The target is an MPN domain-containing protein from Sphingomonas.

Target sequence: MCHVHGVSSHHLILTGADRKRLQSPEDIRDILDKSFARSAFETIHIFHLDSDRHLLGRSVMGSEHEGEVELPIRRIIGEALELGSSMIVIAHNHPSGDPSPSRADQLATKKLADIARALDIRLLDHMILAGDHSYSFAESGLL

Starting nanobody, numbered sequentially along its chain: QVQLQESGGGLVQPGGSLRLSCAASGTLISSNAMGWYRQAPGKERELVASITRLGRTDYAESVEGRFTISRDNVKNTLYLQMNSLKPEDTAMYYCRDFRTGSWGQGTQVTVSS

The predicted pose of the binder on its target:
Amino acid sequence: MCHVHGVSSHHLILTGADRKRLQSPEDIRDILDKSFARSAFETIHIFHLDSDRHLLGRSVMGSEHEGEVELPIRRIIGEALELGSSMIVIAHNHPSGDPSPSRADQLATKKLADIARALDIRLLDHMILAGDHSYSFAESGLL
Amino acid sequence: QVQLQESGGGLVQPGGSLRLSCAASGTLISSNAMGWYRQAPGKERELVASITRLGRTDYAESVEGRFTISRDNVKNTLYLQMNSLKPEDTAMYYCRDFRTGSWGQGTQVTVSS
């Protein structure tokens, strides 16, 4: 279960008491609740990082209603500009248990990556978690 | 080119206060998210306070309620007011411009009796 409320954005700047960088999928999983991958609702987590991959803030978007949550590109970019992010990571879950990206996921991810790059912001990865399975856009060569 | 110069560090007794300054040139701090980091000997640099472009602030748990980040857009200067200082706050303190990733040279804060 996510510790962030509802569908609202929440900007959290973490000092990272024992965490220096978010460099791998395992680092992201350590932040996320174990129930995230098995949640009945789609939620999207956005991790904003400085150029050394220290976490500057995190936002959560999702719905307690059935249905897919669209990637909120305008909000993500707005947050990145406010926080001064050099890098972002996106993680969301698929309640179906199938971590394969939908066509919509693929198109939205490419669009976000292109817009971010034009603003000197790197989308490091988009991860999809589903039960015990996961998919990484970066590892699949789609970024 | 962005340049950041910290000042205001020094030796202070536990419970004392210091105000750090970070003078910026080559950028307007009102346009950037900024942060203060610290690095104690033998430890890694950690973020202790930040201020977003829109003025929202955030703090590490270890300094919450004791430190206040602020900026003066006229002087183009970032500040860290440090109150109720503890020996554990002893470190080199750096300001950082998150947009460019630029660091200052640092200012030493030493808290000891």
């Amino acid at each position: 279960m996510c510790h962030v409320h509802g569908v609202s954005s929440h900007h959290l700047i973490l000092t990272g008491a024992d965490r220096k960088r978010l460099q791998s999928p395992e680092d992201i999983r350590d932040i996320l609740d174990k129930s995230f991958a098995r949640s009945a609702f789609e939620t999207i987590h956005i991790f904003h990082l400085d150029s050394d991959r220290h976490l500057l803030g995190r936002s959560v978007m999702g719905s307690e209603h059935e249905g897919e949550v669209e990637l909120p590109i305008r909000r993500i970019i707005g947050e990145a500009l406010e926080l001064g992010s050099s890098m972002i990571v996106i993680a969301h879950n698929h309640p179906s248990g199938d971590p394969s990206p939908s066509r919509a996921d693929q198109l939205a991810t490419k669009k976000l990556a292109d817009i971010a790059r034009a603003l000197d912001i790197r989308l490091l990865d988009h991860m999809i978690l589903a039960g015990d399975h996961s998919y990484s856009f970066a590892e699949s060569g789609l970024l | 080119q962005v340049q950041l110069q910290e000042s205001g560090g020094g030796l202070v007794q536990p419970g004392g206060s210091l105000r750090l300054s970070c003078a910026a040139s080559g950028t307007l701090i009102s346009s950037n998210a900024m942060g203060w980091y610290r690095q104690a000997p033998g430890k890694e640099r950690e973020l202790v306070a930040s201020i977003t472009r829109l003025g929202r602030t955030d703090y590490a748990e270890s300094v919450e309620g004791r430190f206040t980040i602020s900026r003066d857009n006229v002087k183009n200067t970032l500040y860290l007011q440090m109150n109720s200082l503890k020996p554990e706050d002893t470190a080199m303190y750096y300001c950082r411009d998150f947009r460019t990733g630029s660091w200052g040279q640092g200012t030493q804060v030493t808290v000891s009796s």

Every structure and binding effect described here is a computed prediction, not a measurement.

## Step 1: All three loops

What happens with A33P+L54M+F98K, one substitution in each CDR loop? The calculation disfavors it, and the start remains the running best. Binder A33 originally rests on target L83, L54 on target E82, and F98 on target L56 and G84. The variant has no reliable pose. Proline may strain CDR1, or lysine may suit a nonpolar patch poorly, but neither is tested alone.

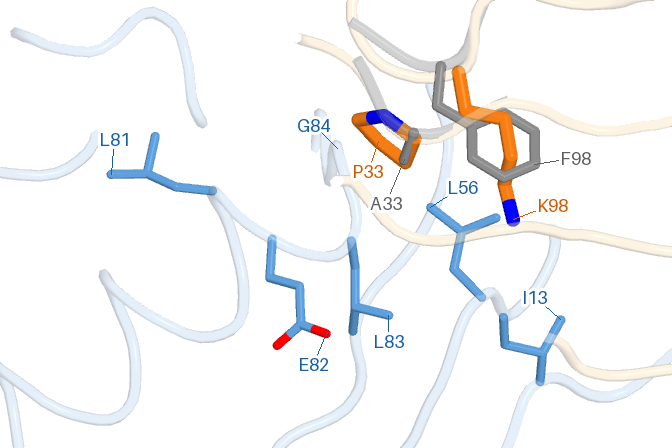
F98K and A33P overlaid on the earlier pose near target L56, L83 and G84, with old side chains gray, new ones orange and target residues blue. Only one of the repeated predictions is pictured each time, with dashes for its possible hydrogen bonds; the text follows the consensus of the predictions, so the two can differ.

## Step 2: Tryptophan in CDR2

How does D58W fare? It is disfavored. The binder's aspartate only grazes target L14, yet with tryptophan the complex cannot be modelled confidently, perhaps because the ring lacks room.

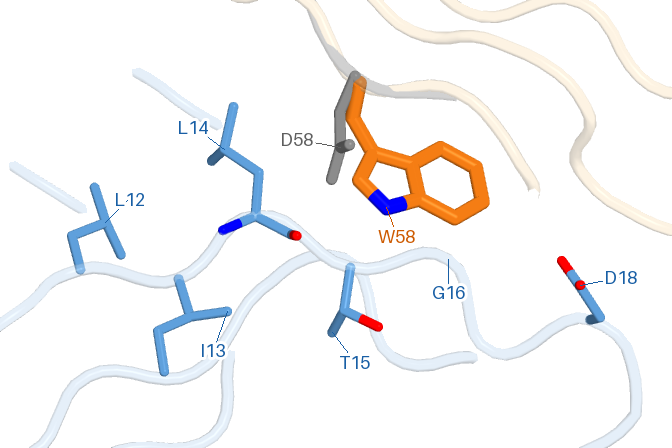
D58W beside target L14, T15 and G16.

## Step 3: Trading positive charges

Does R96K in CDR3 matter? Yes, it is favored and becomes the running best. Lysine, like arginine, forms salt bridges with target D50 and D52 and a hydrogen bond to target S51. Either positive side chain suits this acidic loop, and these contacts do not explain the preference.

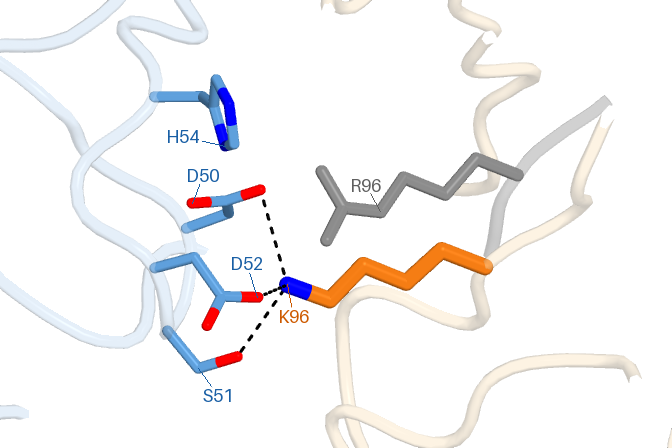
R96K with target D50, S51 and D52.

## Step 4: Two charged residues

What about R56V+D58H in CDR2? The calculation strongly disfavors the pair. In the running best, binder R56 lies against target L14 and forms a salt bridge with target E82. Binder D58 now packs against target L14 and T15, hydrogen-bonding to the latter's backbone. No dependable pose emerges for the variant, plausibly because valine cannot pair with glutamate.

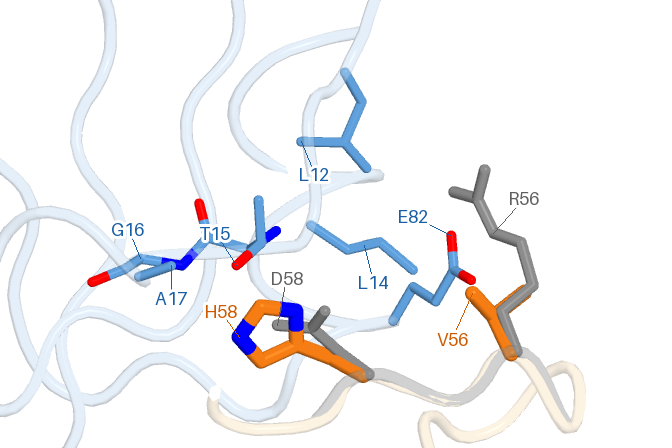
D58H and R56V overlaid on the earlier pose near target L14, T15 and E82.

## Step 5: Tyrosines and an amide

Can CDR2 take L54N+R56Y+D58Y? This set is heavily disfavored, and its placement is uncertain. It replaces two binder side chains that meet target E82 and another that bonds to target T15. Tyrosine can donate a hydrogen bond, but probably cannot stand in for arginine's charge.

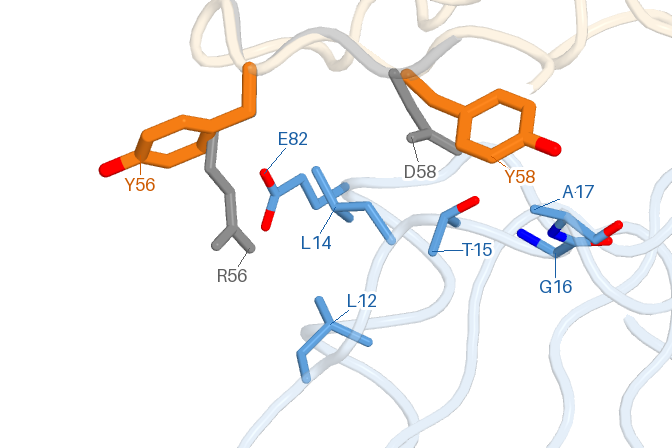
D58Y and R56Y overlaid on the earlier pose near target L14, T15 and E82.

## Step 6: Rearranging rings

Where does R56H+Y59Q+F98Y land? It is strongly disfavored, with no trustworthy pose. Beforehand, binder Y59 merely brushes target T15, while F98 covers target L56 and G84. Histidine is shorter than arginine and mostly neutral, so the salt bridge to target E82 is again a suspect.

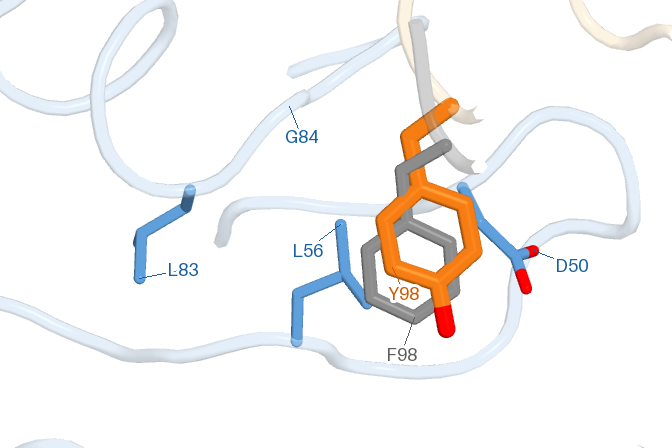
F98Y near target D50, L56 and G84.

## Step 7: Isoleucine and glycine

What would you expect from R53I+D58G in CDR2? The calculation favors it, and both substitutions carry forward. Binder I53 keeps arginine's packing and backbone-to-backbone hydrogen bond with target E82. G58 gives up aspartate's hydrogen bond and only skims the target.

Elsewhere, binder L47 settles against target L56, while target T15 gains packing from binder E64 and a hydrogen bond from the binder's Y59 backbone. Glycine may let the surfaces fit more closely, though its share cannot be separated from isoleucine's.

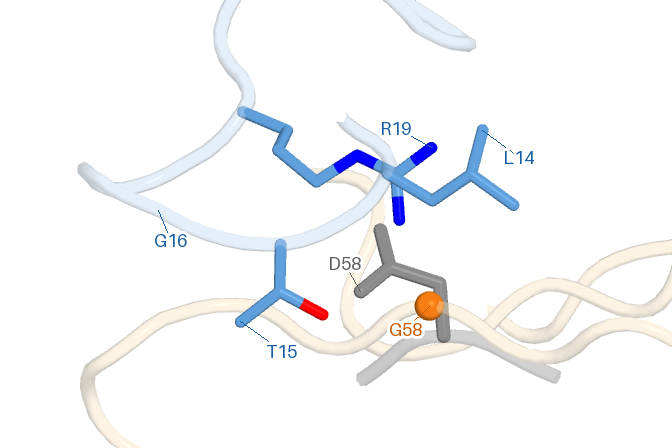
D58G beside target L14, T15 and R19.

## Step 8: Lysine and aromatic swaps

How is S50K+Y59F+F98Y received? It is strongly disfavored. Binder position 50, in CDR2, trades a hydrogen bond to target R19 for packing against target L14 and L56 and bonds to their backbones. Binder Y98 adds contact with target D50. However, F59 has no stable contact, and binder L47, I53 and E64 lose their packing. These losses seem to outweigh the gains.

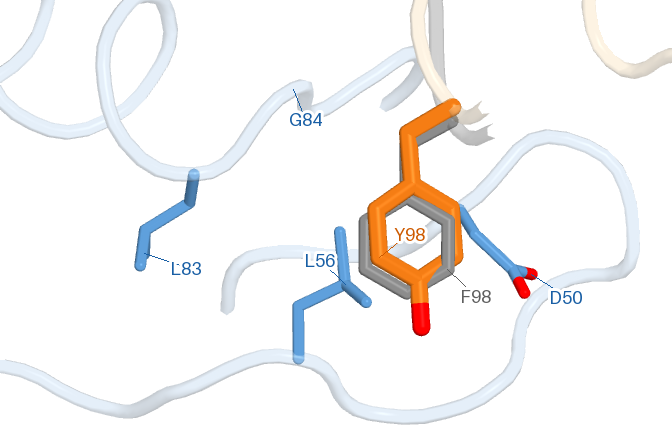
F98Y among target D50, L56, L83 and G84.

## Step 9: Phenylalanine at 56

What does R56F do alone? The calculation disfavors it sharply and cannot place the binder reliably. Phenylalanine has no way to reproduce the salt bridge with target E82. This isolates position 56 and suggests that losing arginine also hurts the earlier combinations.

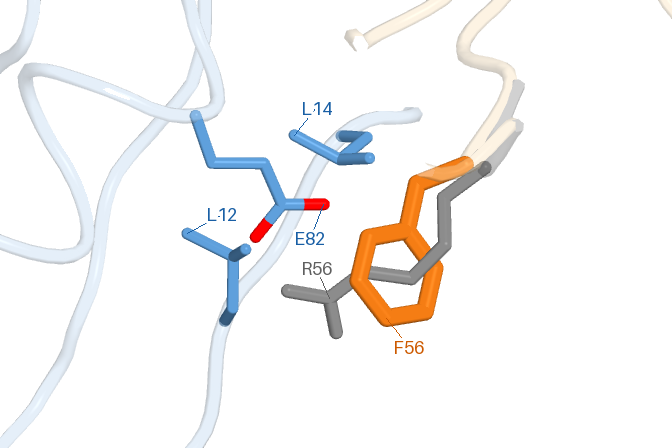
R56F overlaid on the earlier pose near target L12, L14 and E82.

## Step 10: An acid at 50

Which way does S50D+Y59S+G101I go? It is disfavored, although binder D50 turns the hydrogen bond with target R19 into a salt bridge and binder E44 gains one with target R21. Binder S59 loses the bond to target T15, and L47, I53 and E64 lose their earlier packing. In CDR3, I101 finds no steady partner where glycine grazed target S51. The extra charge pairs apparently do not compensate.

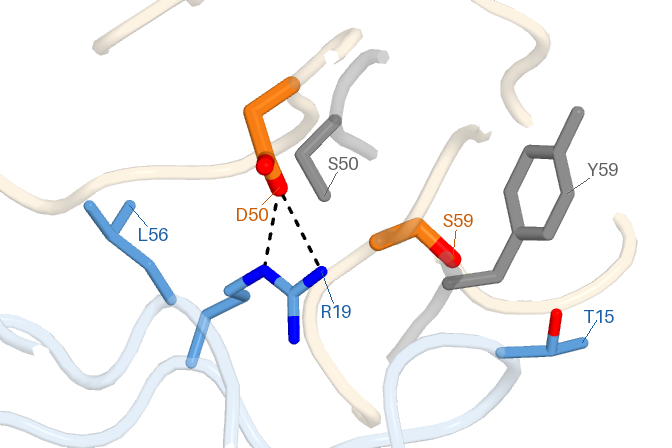
Y59S and S50D with target T15, R19 and L56.

## Step 11: Tyrosine and glutamine

And S50Y+I53Q? The pair is heavily disfavored and yields no convincing pose. Glutamine could in principle keep the backbone bond to target E82, so suspicion falls on bulky tyrosine replacing the small serine that bonds to target R19.

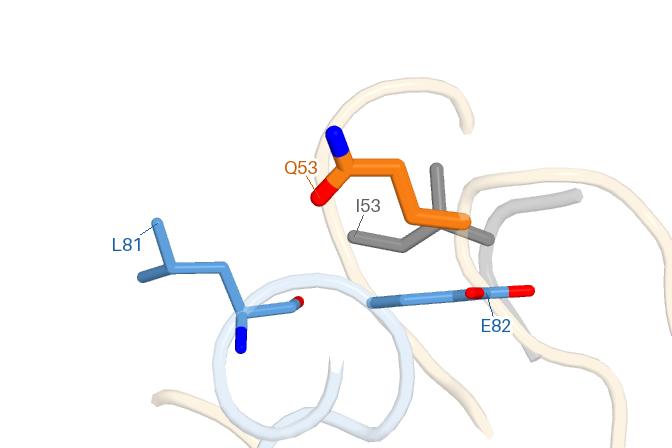
I53Q beside target L81 and E82.

## Step 12: Revisiting three positions

What follows from I53R+G58N+F98L? The calculation strongly disfavors it. Binder N58 hydrogen-bonds to the target backbone at L14, T15, G16 and L56, but binder Y59 and E64 let go of target T15. R53 keeps only its backbone bond to target E82, and L98 reaches target L56 but not G84. More hydrogen bonds at one position need not improve predicted binding.

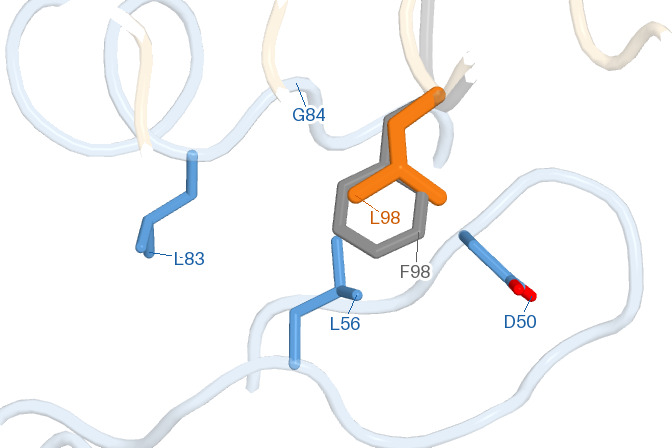
F98L near target L56 and G84.

## Step 13: One methyl group

Does T52S in CDR2 shift the balance? The calculation is essentially indifferent, and the running best keeps threonine. Serine preserves the hydrogen bond and packing with target E82. Contact with target L83 disappears, as does binder W103's hydrogen bond to target D52, apparently at little cost.

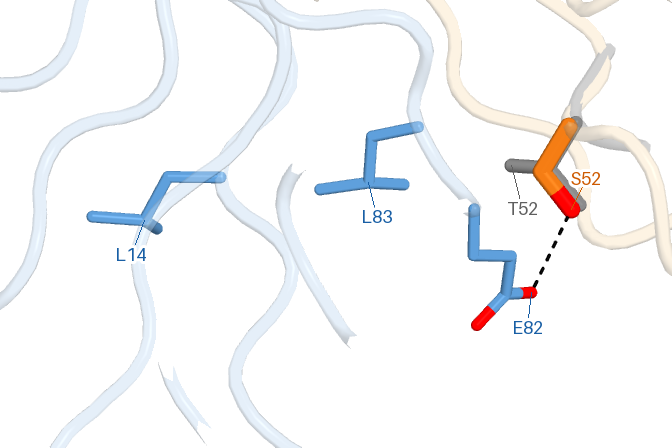
T52S with target E82 and L83.

## Step 14: Conservative exchanges

How does S50T+K96R+F98I compare? It is favored and becomes the running best. Binder T50 drops the bond to target R19 and just brushes target L56. R96 keeps lysine's partners, I98 covers target L56 and G84 as phenylalanine did, and W103 loses its bond to target D52. These contacts do not explain the gain, and no single substitution can claim it, especially since lysine was earlier favored at 96.

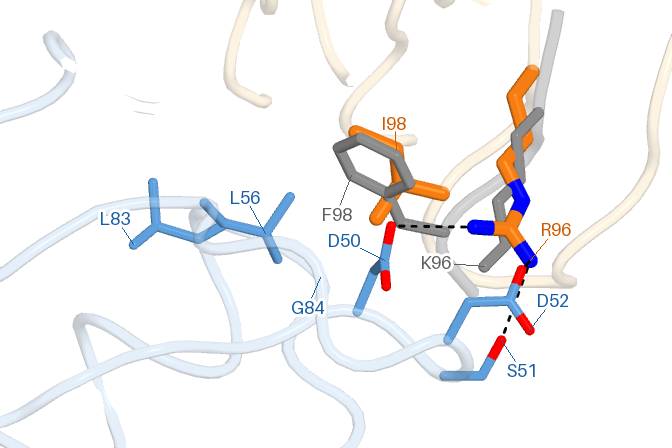
K96R and F98I with target D50, D52, L56 and G84.

## Step 15: Methionine at 59

What comes of Y59M in CDR2? It is neither clearly favored nor disfavored, so tyrosine stays. Binder position 59 now bonds backbone to backbone with target G16. Methionine does the same, which probably explains the tolerance.

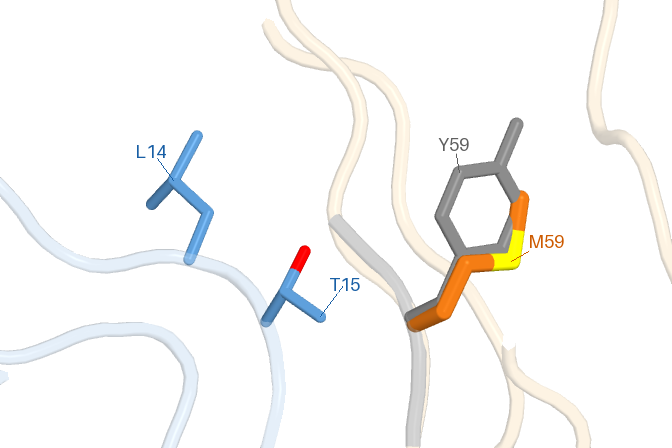
Y59M near target L14 and T15.

## Step 16: CDR1 and CDR2 together

What is the verdict on A33S+L54M+R56Y? It is strongly disfavored. Binder S33 adds a hydrogen bond to the backbone of target L83, and M54's backbone adds one to target E82. But Y56 makes only glancing contact in place of the salt bridge, and I53 loses its backbone bond to target E82. The missing arginine is the likeliest cause.

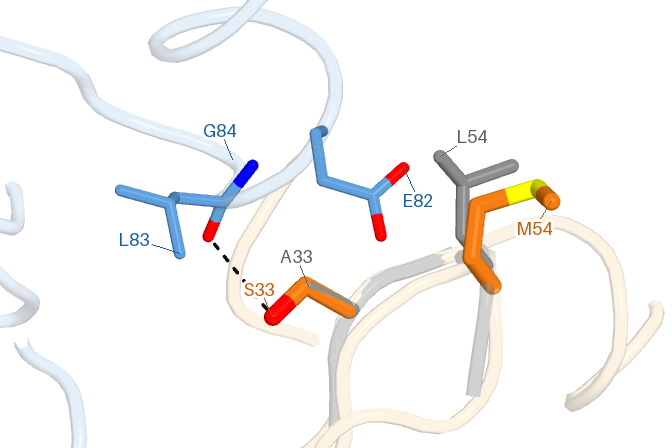
A33S and L54M beside target E82, L83 and G84.

## What the predictions favor

The best design comes from step 14 and carries S50T+R53I+D58G+F98I, with position 96 back at arginine. The calculation strongly favors it over the start and models its interface confidently.

Final sequence: QVQLQESGGGLVQPGGSLRLSCAASGTLISSNAMGWYRQAPGKERELVATITILGRTGYAESVEGRFTISRDNVKNTLYLQMNSLKPEDTAMYYCRDIRTGSWGQGTQVTVSS

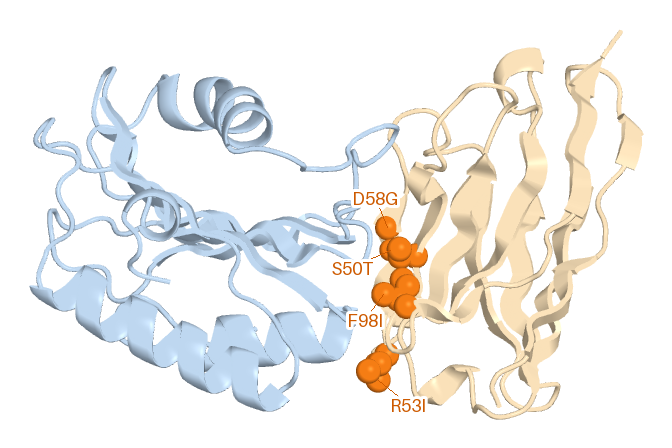
The whole final complex, with the target pale blue, the binder pale orange and side chains that differ from the start as orange spheres.

The predictions favor positive binder side chains at two acidic sites: R56 against target E82, and arginine or lysine at 96 against target D50 and D52. The binder further surrounds target E82 with a small hydroxyl side chain at 52, a backbone bond from 53, and packing from I53 and L54.

Nonpolar binder residues cover the target's leucines, with A33 on L83, and L47 and I98 on L56. Isoleucine or phenylalanine at 98 also reaches target G84. Small residues appear to suit binder positions 50 (serine or threonine) and 58 (glycine), though that evidence comes mostly from combinations. Position 59 bonds through its backbone and accepts tyrosine or methionine.

The predictions argue against replacing binder R56, putting large side chains at 50 or 58, and adding polar contacts at the expense of existing packing and backbone bonds.